Student: The target is a DUF2695 domain-containing protein from Mycobacterium.

Target sequence: MATSSDKERRKQLRDAYKQAEREAGPKLTRIDYEQLEDLLDYLEEQFDEEPCDHSARHAQRWAESRHIAWAGLAPELQEFGGYCDCEIVMNVVPEEVFG

Starting nanobody sequence: AVQLQASGGGFVQPGGSLRLSCAASGFTFGVGPMGWFRQAPGKEREFVSAINNRGGLTYYADSVKGRFTISRDNSKNTVYLQMNSLRAEDTATYYCARGIVSFSGDTVTLLSGGVWGQGTQVTVSS

Every structure and binding outcome here is a prediction from a model of the interface, not a measurement.

With residues numbered sequentially along each chain, how does a candidate with the binder mutations Gly56→Leu and Arg98→Tyr fare?

Tutor: The pair is predicted to be tolerated, without a gain, so the starting nanobody remains the working design. In CDR2, Leu56 rests against the target's Glu44, which glycine only grazes. In CDR3, Tyr98 trades arginine's salt bridge to the target's Glu96 for a hydrogen bond. Added packing may offset the lost charge pairing, or both changes may matter little.

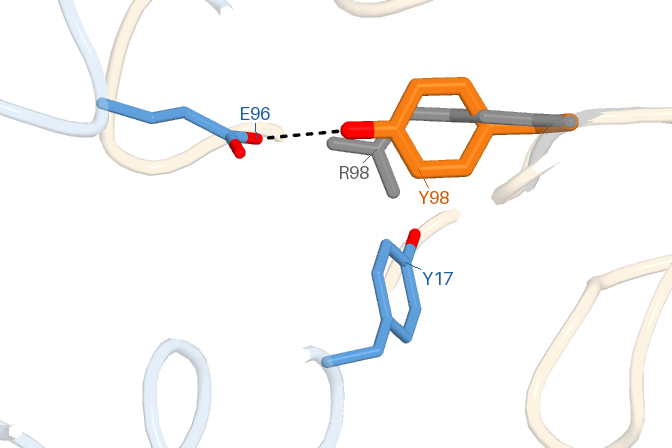
Arg98→Tyr near target Tyr17 and Glu96, with the old binder laid onto the new pose, the old side chain gray, the new one orange and target residues blue. Throughout, dashed lines are the polar contacts of just the one model drawn; a bond that most other predictions lack is treated as absent in the text.

Student: What about Pro33→Phe with Ala50→Leu?

Tutor: Predicted binding stays about level, and neither is kept. Pro33 in CDR1 lies against the target's Met90, whereas Phe33 only brushes Met90 and Asn91. Leu50 in CDR2 makes fuller contact with Met90 than alanine does, but the binder's Asn52 loses its hydrogen bond to the backbone of target Val89. Nonpolar contact with the methionine seems simply to move between loops.

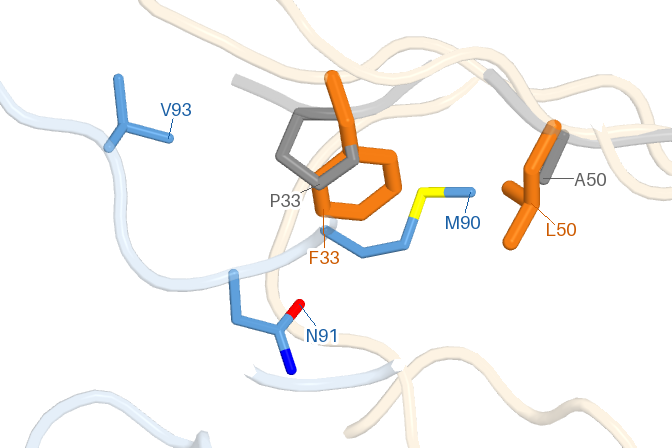
Pro33→Phe and Ala50→Leu beside target Met90, Asn91 and Val93.

Student: And Asn52→Glu alone?

Tutor: That is expected to hurt. Besides its hydrogen bond, Asn52 in CDR2 fits against the target's Val89 and Met90. The candidate cannot be placed reliably, so the reason is an inference: glutamate is longer, charged and unable to donate a hydrogen bond as an amide can.

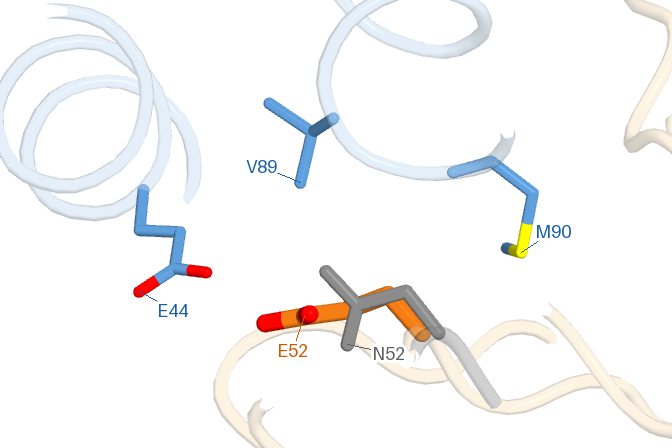
Asn52→Glu laid onto the earlier pose, near target Glu44, Val89 and Met90.

Student: What does Asn53→Trp do?

Tutor: It is predicted to be tolerated, and the working design stays as it is. Asn53 in CDR2 touches the target's Val93, and tryptophan extends that contact to Leu40 and Pro94. There appears to be room for a large ring, though the extra surface brings no evident benefit.

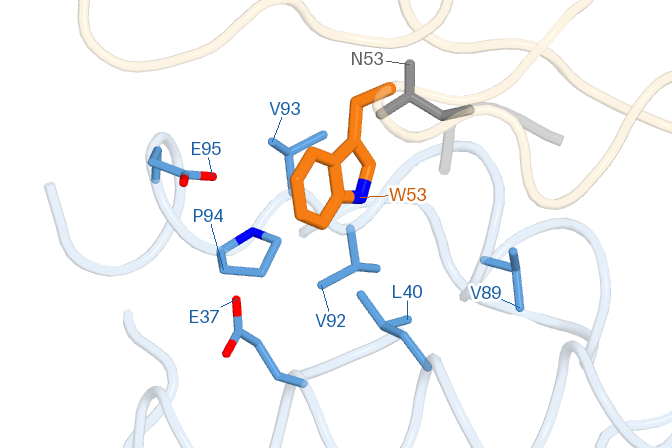
Asn53→Trp among target residues including Leu40, Val93 and Pro94.

Student: How about Phe29→Arg together with Arg54→Val?

Tutor: This candidate is predicted to be damaging. Phe29 in CDR1 has no consistent partner, but Arg54 in CDR2 lies along the target's Leu40 and forms salt bridges with Asp41 and Glu44. A short, neutral valine cannot make those bridges. That is a plausible cause, but with two mutations and no dependable structure, the blame cannot be assigned.

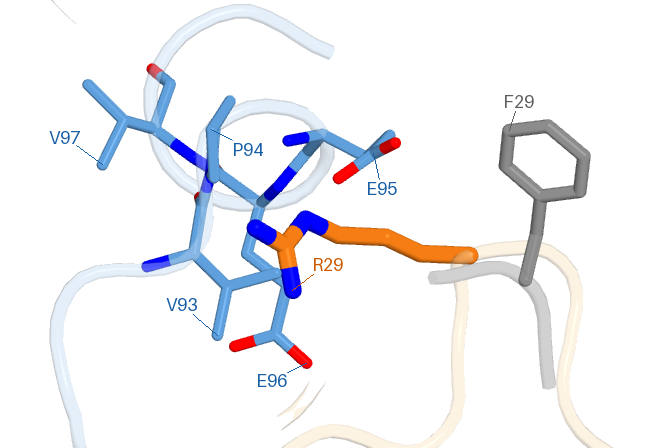
Phe29→Arg laid onto the earlier pose, beside the target stretch from Val93 to Val97.

Student: What happens with Val31→Arg?

Tutor: The expected effect is neutral, so valine stays. In CDR1, Val31 hardly reaches the target's Glu96, while arginine settles against it. Their charges are complementary, yet the model shows no salt bridge, which may be why little changes.

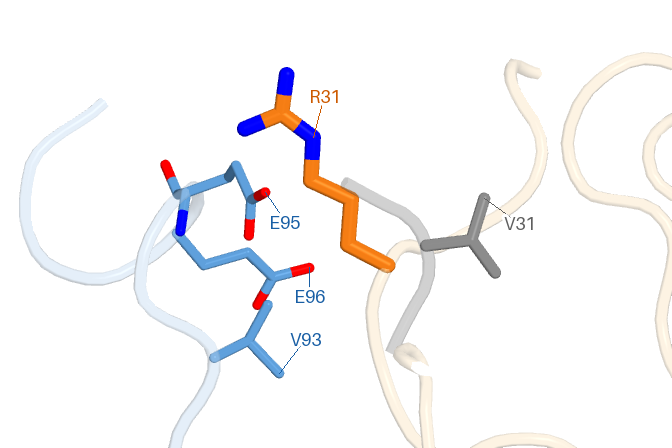
Val31→Arg with target Val93, Glu95 and Glu96.

Student: And Arg54→His combined with Val101→Ser?

Tutor: Together they are expected to hurt. Histidine is shorter than arginine and mostly uncharged, so it probably gives up the salt bridges to the target's Asp41 and Glu44. Val101 in CDR3 leans on the target's Met90 and makes a backbone hydrogen bond to Asn91. Serine could keep that bond but offers less nonpolar surface. The new pose is uncertain, and either mutation could be responsible.

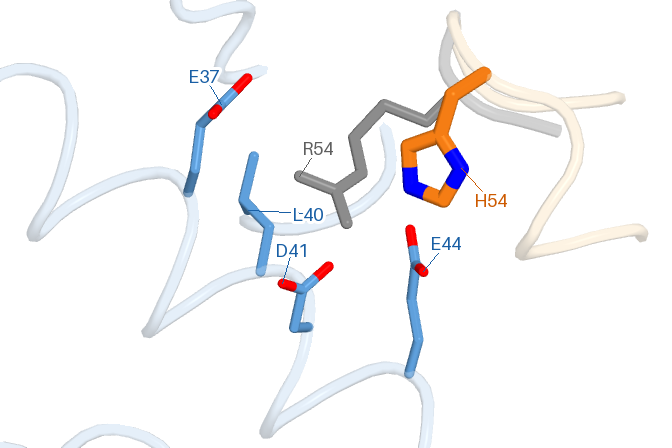
Arg54→His laid onto the earlier pose, near target Glu37, Leu40, Asp41 and Glu44.

Student: What of Ala50→Ile with Arg54→Tyr?

Tutor: These are predicted to be tolerated, but are not carried forward. Tyr54 gives up arginine's contacts and hydrogen-bonds to the target's Glu95 instead. Ile50 gains contact with target Met90, while the binder's Asn52 loses both its hydrogen bond and its packing with target Val89. The Arg54 salt bridges therefore seem replaceable in at least this combination.

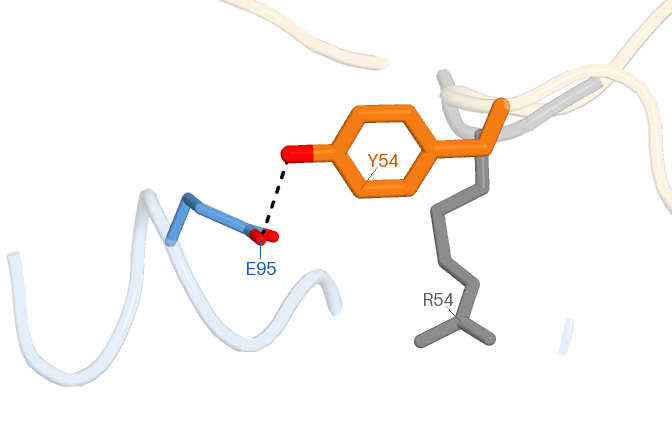
Arg54→Tyr and target Glu95, with the old binder laid onto the new pose.

Student: How does Phe29→Asn with Phe103→Tyr compare?

Tutor: It is expected neither to help nor to hurt, so the working design is unchanged. Phe103 in CDR3 covers the target's Cys86, Glu87 and Met90, with a backbone hydrogen bond to Glu87. Tyr103 instead meets target His54 and Cys86, and its backbone bond goes to Arg9. Asn29 gains contact with target Glu95 and Gly99, while the binder's Ile100 and Leu111 reach target Tyr17 and Leu13, respectively. This suggests a shifted fit of similar quality.

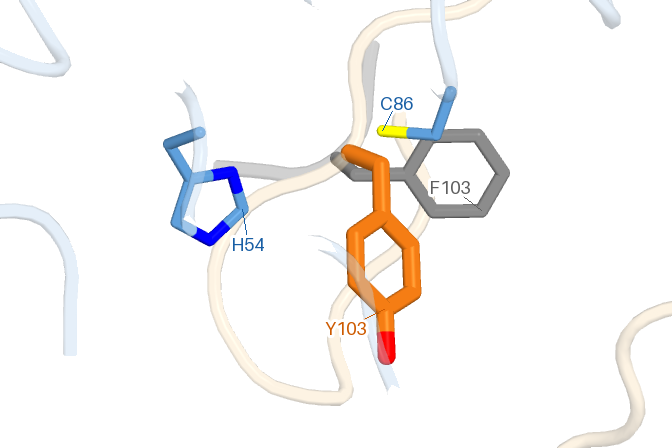
Phe103→Tyr near target His54 and Cys86, with the old binder laid onto the new pose.

Student: What is the prediction for Gly32→Ala?

Tutor: It is expected to hurt. Gly32 in CDR1 only skims the target's Val93 and Glu96, and the alanine candidate has no trustworthy pose, so contacts explain little. There may be no space for a methyl group, or the loop may need a backbone shape that glycine adopts more easily.

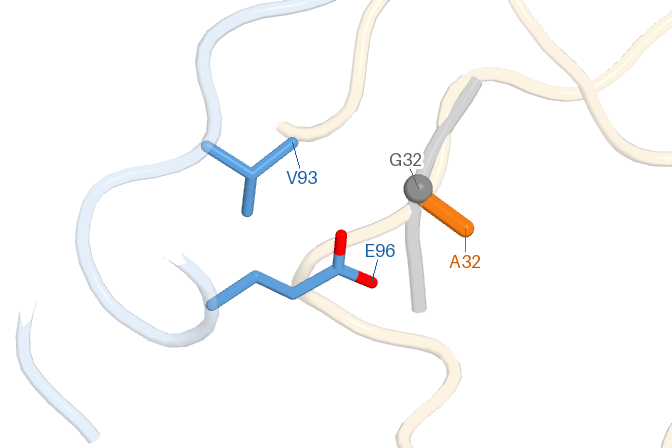
Gly32→Ala laid onto the earlier pose, beside target Val93 and Glu96.

Student: And Gly32→Asp with Ile51→Thr?

Tutor: The combination is predicted to be damaging, and its placement is unresolved. Aspartate would put both bulk and negative charge near the target's Glu96. Losing glycine could be enough, given the alanine result. Ile51 in CDR2 has only marginal contact with target Met90, but its replacement may contribute too.

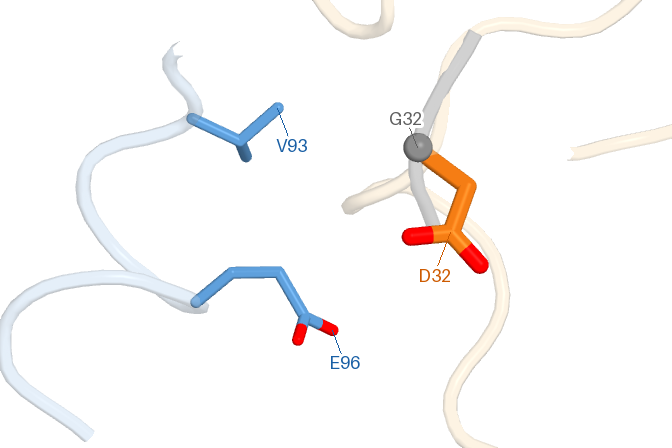
Gly32→Asp with target Val93 and Glu96.

Student: What does Asn52→Trp give?

Tutor: Predicted binding suffers, and no convincing complex emerges. The bulky indole probably cannot fit where asparagine tucks against the target's Val89 and Met90, or reproduce its hydrogen bond to the backbone.

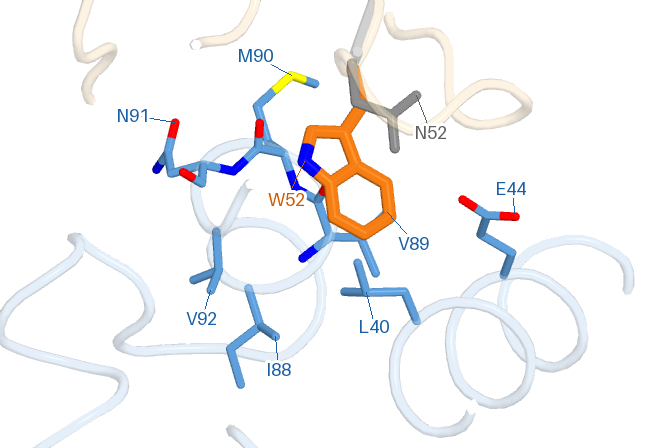
Asn52→Trp laid onto the earlier pose, among target residues including Glu44, Val89 and Met90.

Student: And Asn52→Phe?

Tutor: Phenylalanine is also expected to hurt, again without a reliable structure. It is nonpolar like the target's Val89 and Met90, but it is larger than asparagine and its side chain has no hydrogen-bond donor. Matching the neighbors' hydrophobic character appears insufficient.

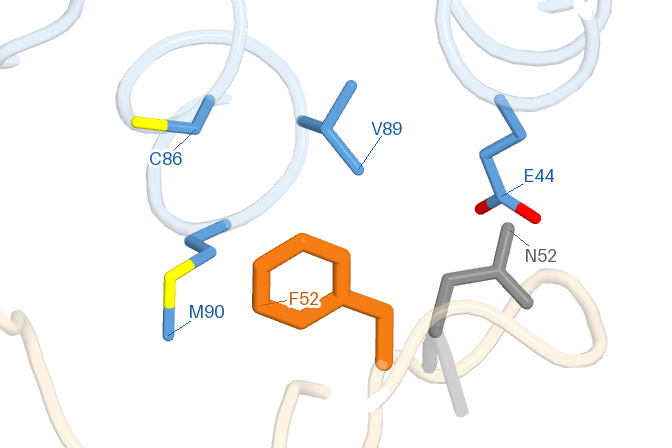
Asn52→Phe near target Glu44, Cys86, Val89 and Met90.

Student: What about Asn52→Lys with Arg54→Tyr?

Tutor: This pair is predicted to be damaging. With no settled pose, the loss of Asn52's bond to target Val89 and of Arg54's salt bridges can only be inferred. Tyr54 is tolerated alongside Ile50, whereas every other replacement of Asn52 fares worse, so lysine is the likelier cause, though it is not isolated here.

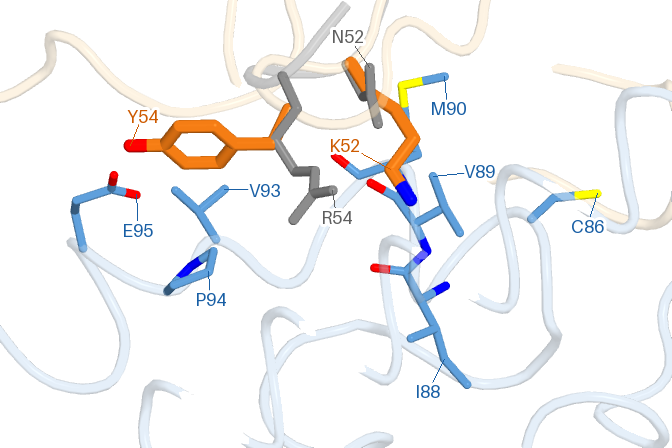
Asn52→Lys and Arg54→Tyr laid onto the earlier pose, near target residues including Val89, Met90 and Glu95.

Student: How does Val101→Phe fare?

Tutor: It is expected to help a great deal, and this candidate becomes the working design. Like valine, Phe101 sits against the target's Met90 and makes a backbone hydrogen bond to Asn91. Elsewhere, the binder's Phe29 picks up contact with target Gly99. The partners of position 101 are unchanged, so they alone do not explain so large a gain. Aromatic rings often pair well with methionine's sulfur and methyl group, and the broader side chain may cover Met90 more fully.

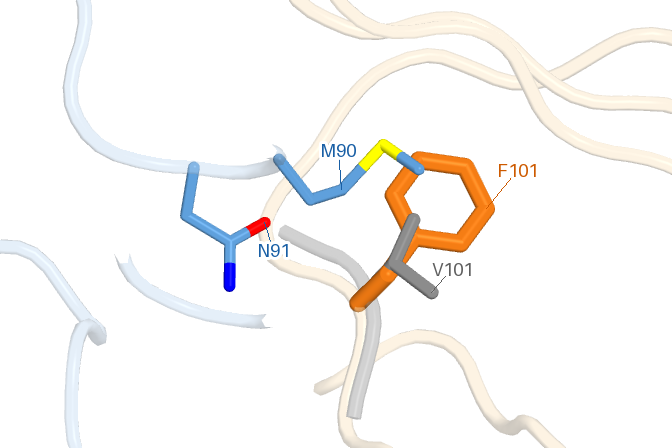
Val101→Phe beside target Met90 and Asn91.

Student: On that background, what does Gly56→Ser do?

Tutor: The mutation is predicted to be advantageous and joins Phe101 in the working design. Where glycine scarcely meets the target's Glu44, serine rests against it and forms a hydrogen bond. The binder's Asn52 loses a hydrogen bond that it makes to Glu44 in the preceding design. Leu56, paired earlier with Tyr98, also reaches Glu44 but without a net gain, which suggests that a small hydroxyl suits this carboxylate better than nonpolar bulk.

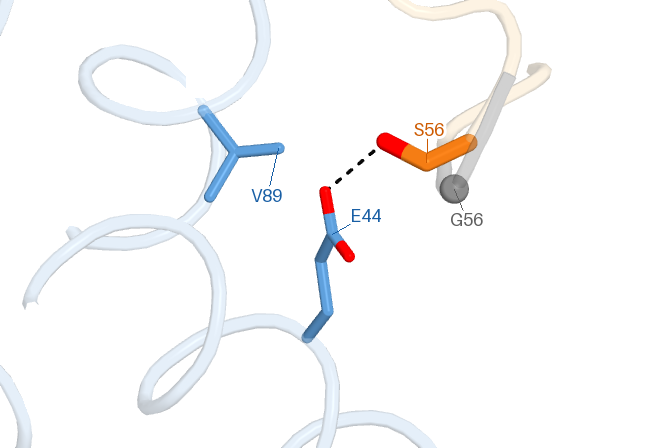
Gly56→Ser with target Glu44 and Val89.

Student: And Ile100→Thr together with Phe103→Ile?

Tutor: They are expected to help, and both are carried forward. In CDR3, Thr100 keeps the contact with the target's Asn91, and Ile103 keeps those with Cys86, Glu87 and Met90, including the backbone hydrogen bond to Glu87. The differences lie elsewhere. The binder's Arg54 adds a salt bridge to target Glu37, Gly105 recovers the backbone hydrogen bond to target His54 seen at the start, and Leu57 loses contact with target Phe47. The smaller side chains may let the loops settle differently, but neither mutation can take the credit alone.

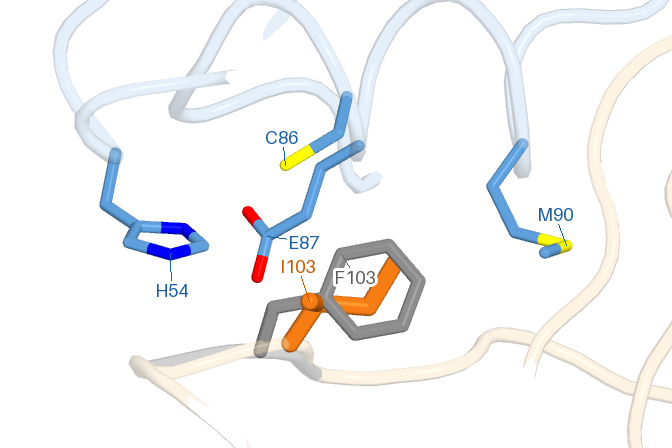
Phe103→Ile near target His54, Cys86, Glu87 and Met90.

Student: Which design comes out best overall?

Tutor: The one carrying Gly56→Ser, Ile100→Thr, Val101→Phe and Phe103→Ile. It is predicted to bind far better than the starting nanobody, and its interface is modeled with confidence.

Final sequence: AVQLQASGGGFVQPGGSLRLSCAASGFTFGVGPMGWFRQAPGKEREFVSAINNRGSLTYYADSVKGRFTISRDNSKNTVYLQMNSLRAEDTATYYCARGTFSISGDTVTLLSGGVWGQGTQVTVSS

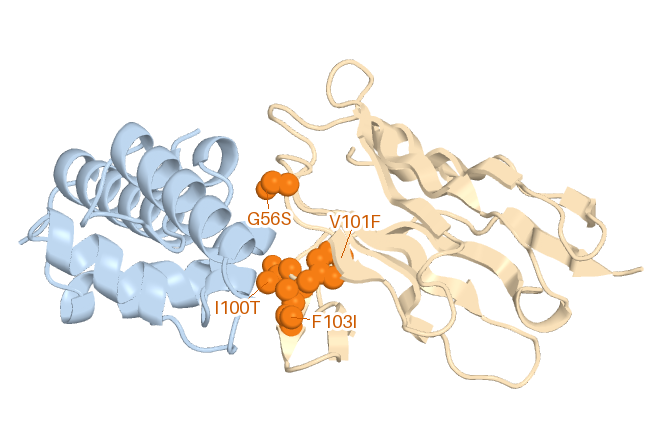
The whole final complex, with the target pale blue, the binder pale orange and the side chains that differ from the start as orange spheres.

Student: So what does this target want from a binder?

Tutor: The predictions favor nonpolar cover around the target's Met90, supplied by the binder's Pro33, Leu57, Tyr59, Phe101 and Ile103, with the aromatic ring at 101 giving the largest gain. Threonine at 100 and isoleucine at 103 are favored as a pair. Backbone hydrogen bonds link binder positions 101, 103 and 105 to target Asn91, Glu87 and His54, so the shape of CDR3 probably matters along with its side chains.

Around that center, the predictions favor polar partners for the target's acids: Arg54 for Glu37, Asp41 and Glu44, a small hydrogen-bond donor such as Ser56 for Glu44, and Arg98 for Glu96. Tyrosine can stand in for either arginine in particular combinations, without improvement, and larger side chains at binder positions 31 and 53 add contact but no expected benefit.

The predictions argue against replacing the binder's Gly32, and against exchanging Asn52, whose compact amide bonds to the backbone of target Val89, for anything aromatic or charged among the residues tried. They also disfavor valine or histidine at binder position 54 and serine at 101, though that evidence comes only from paired mutations.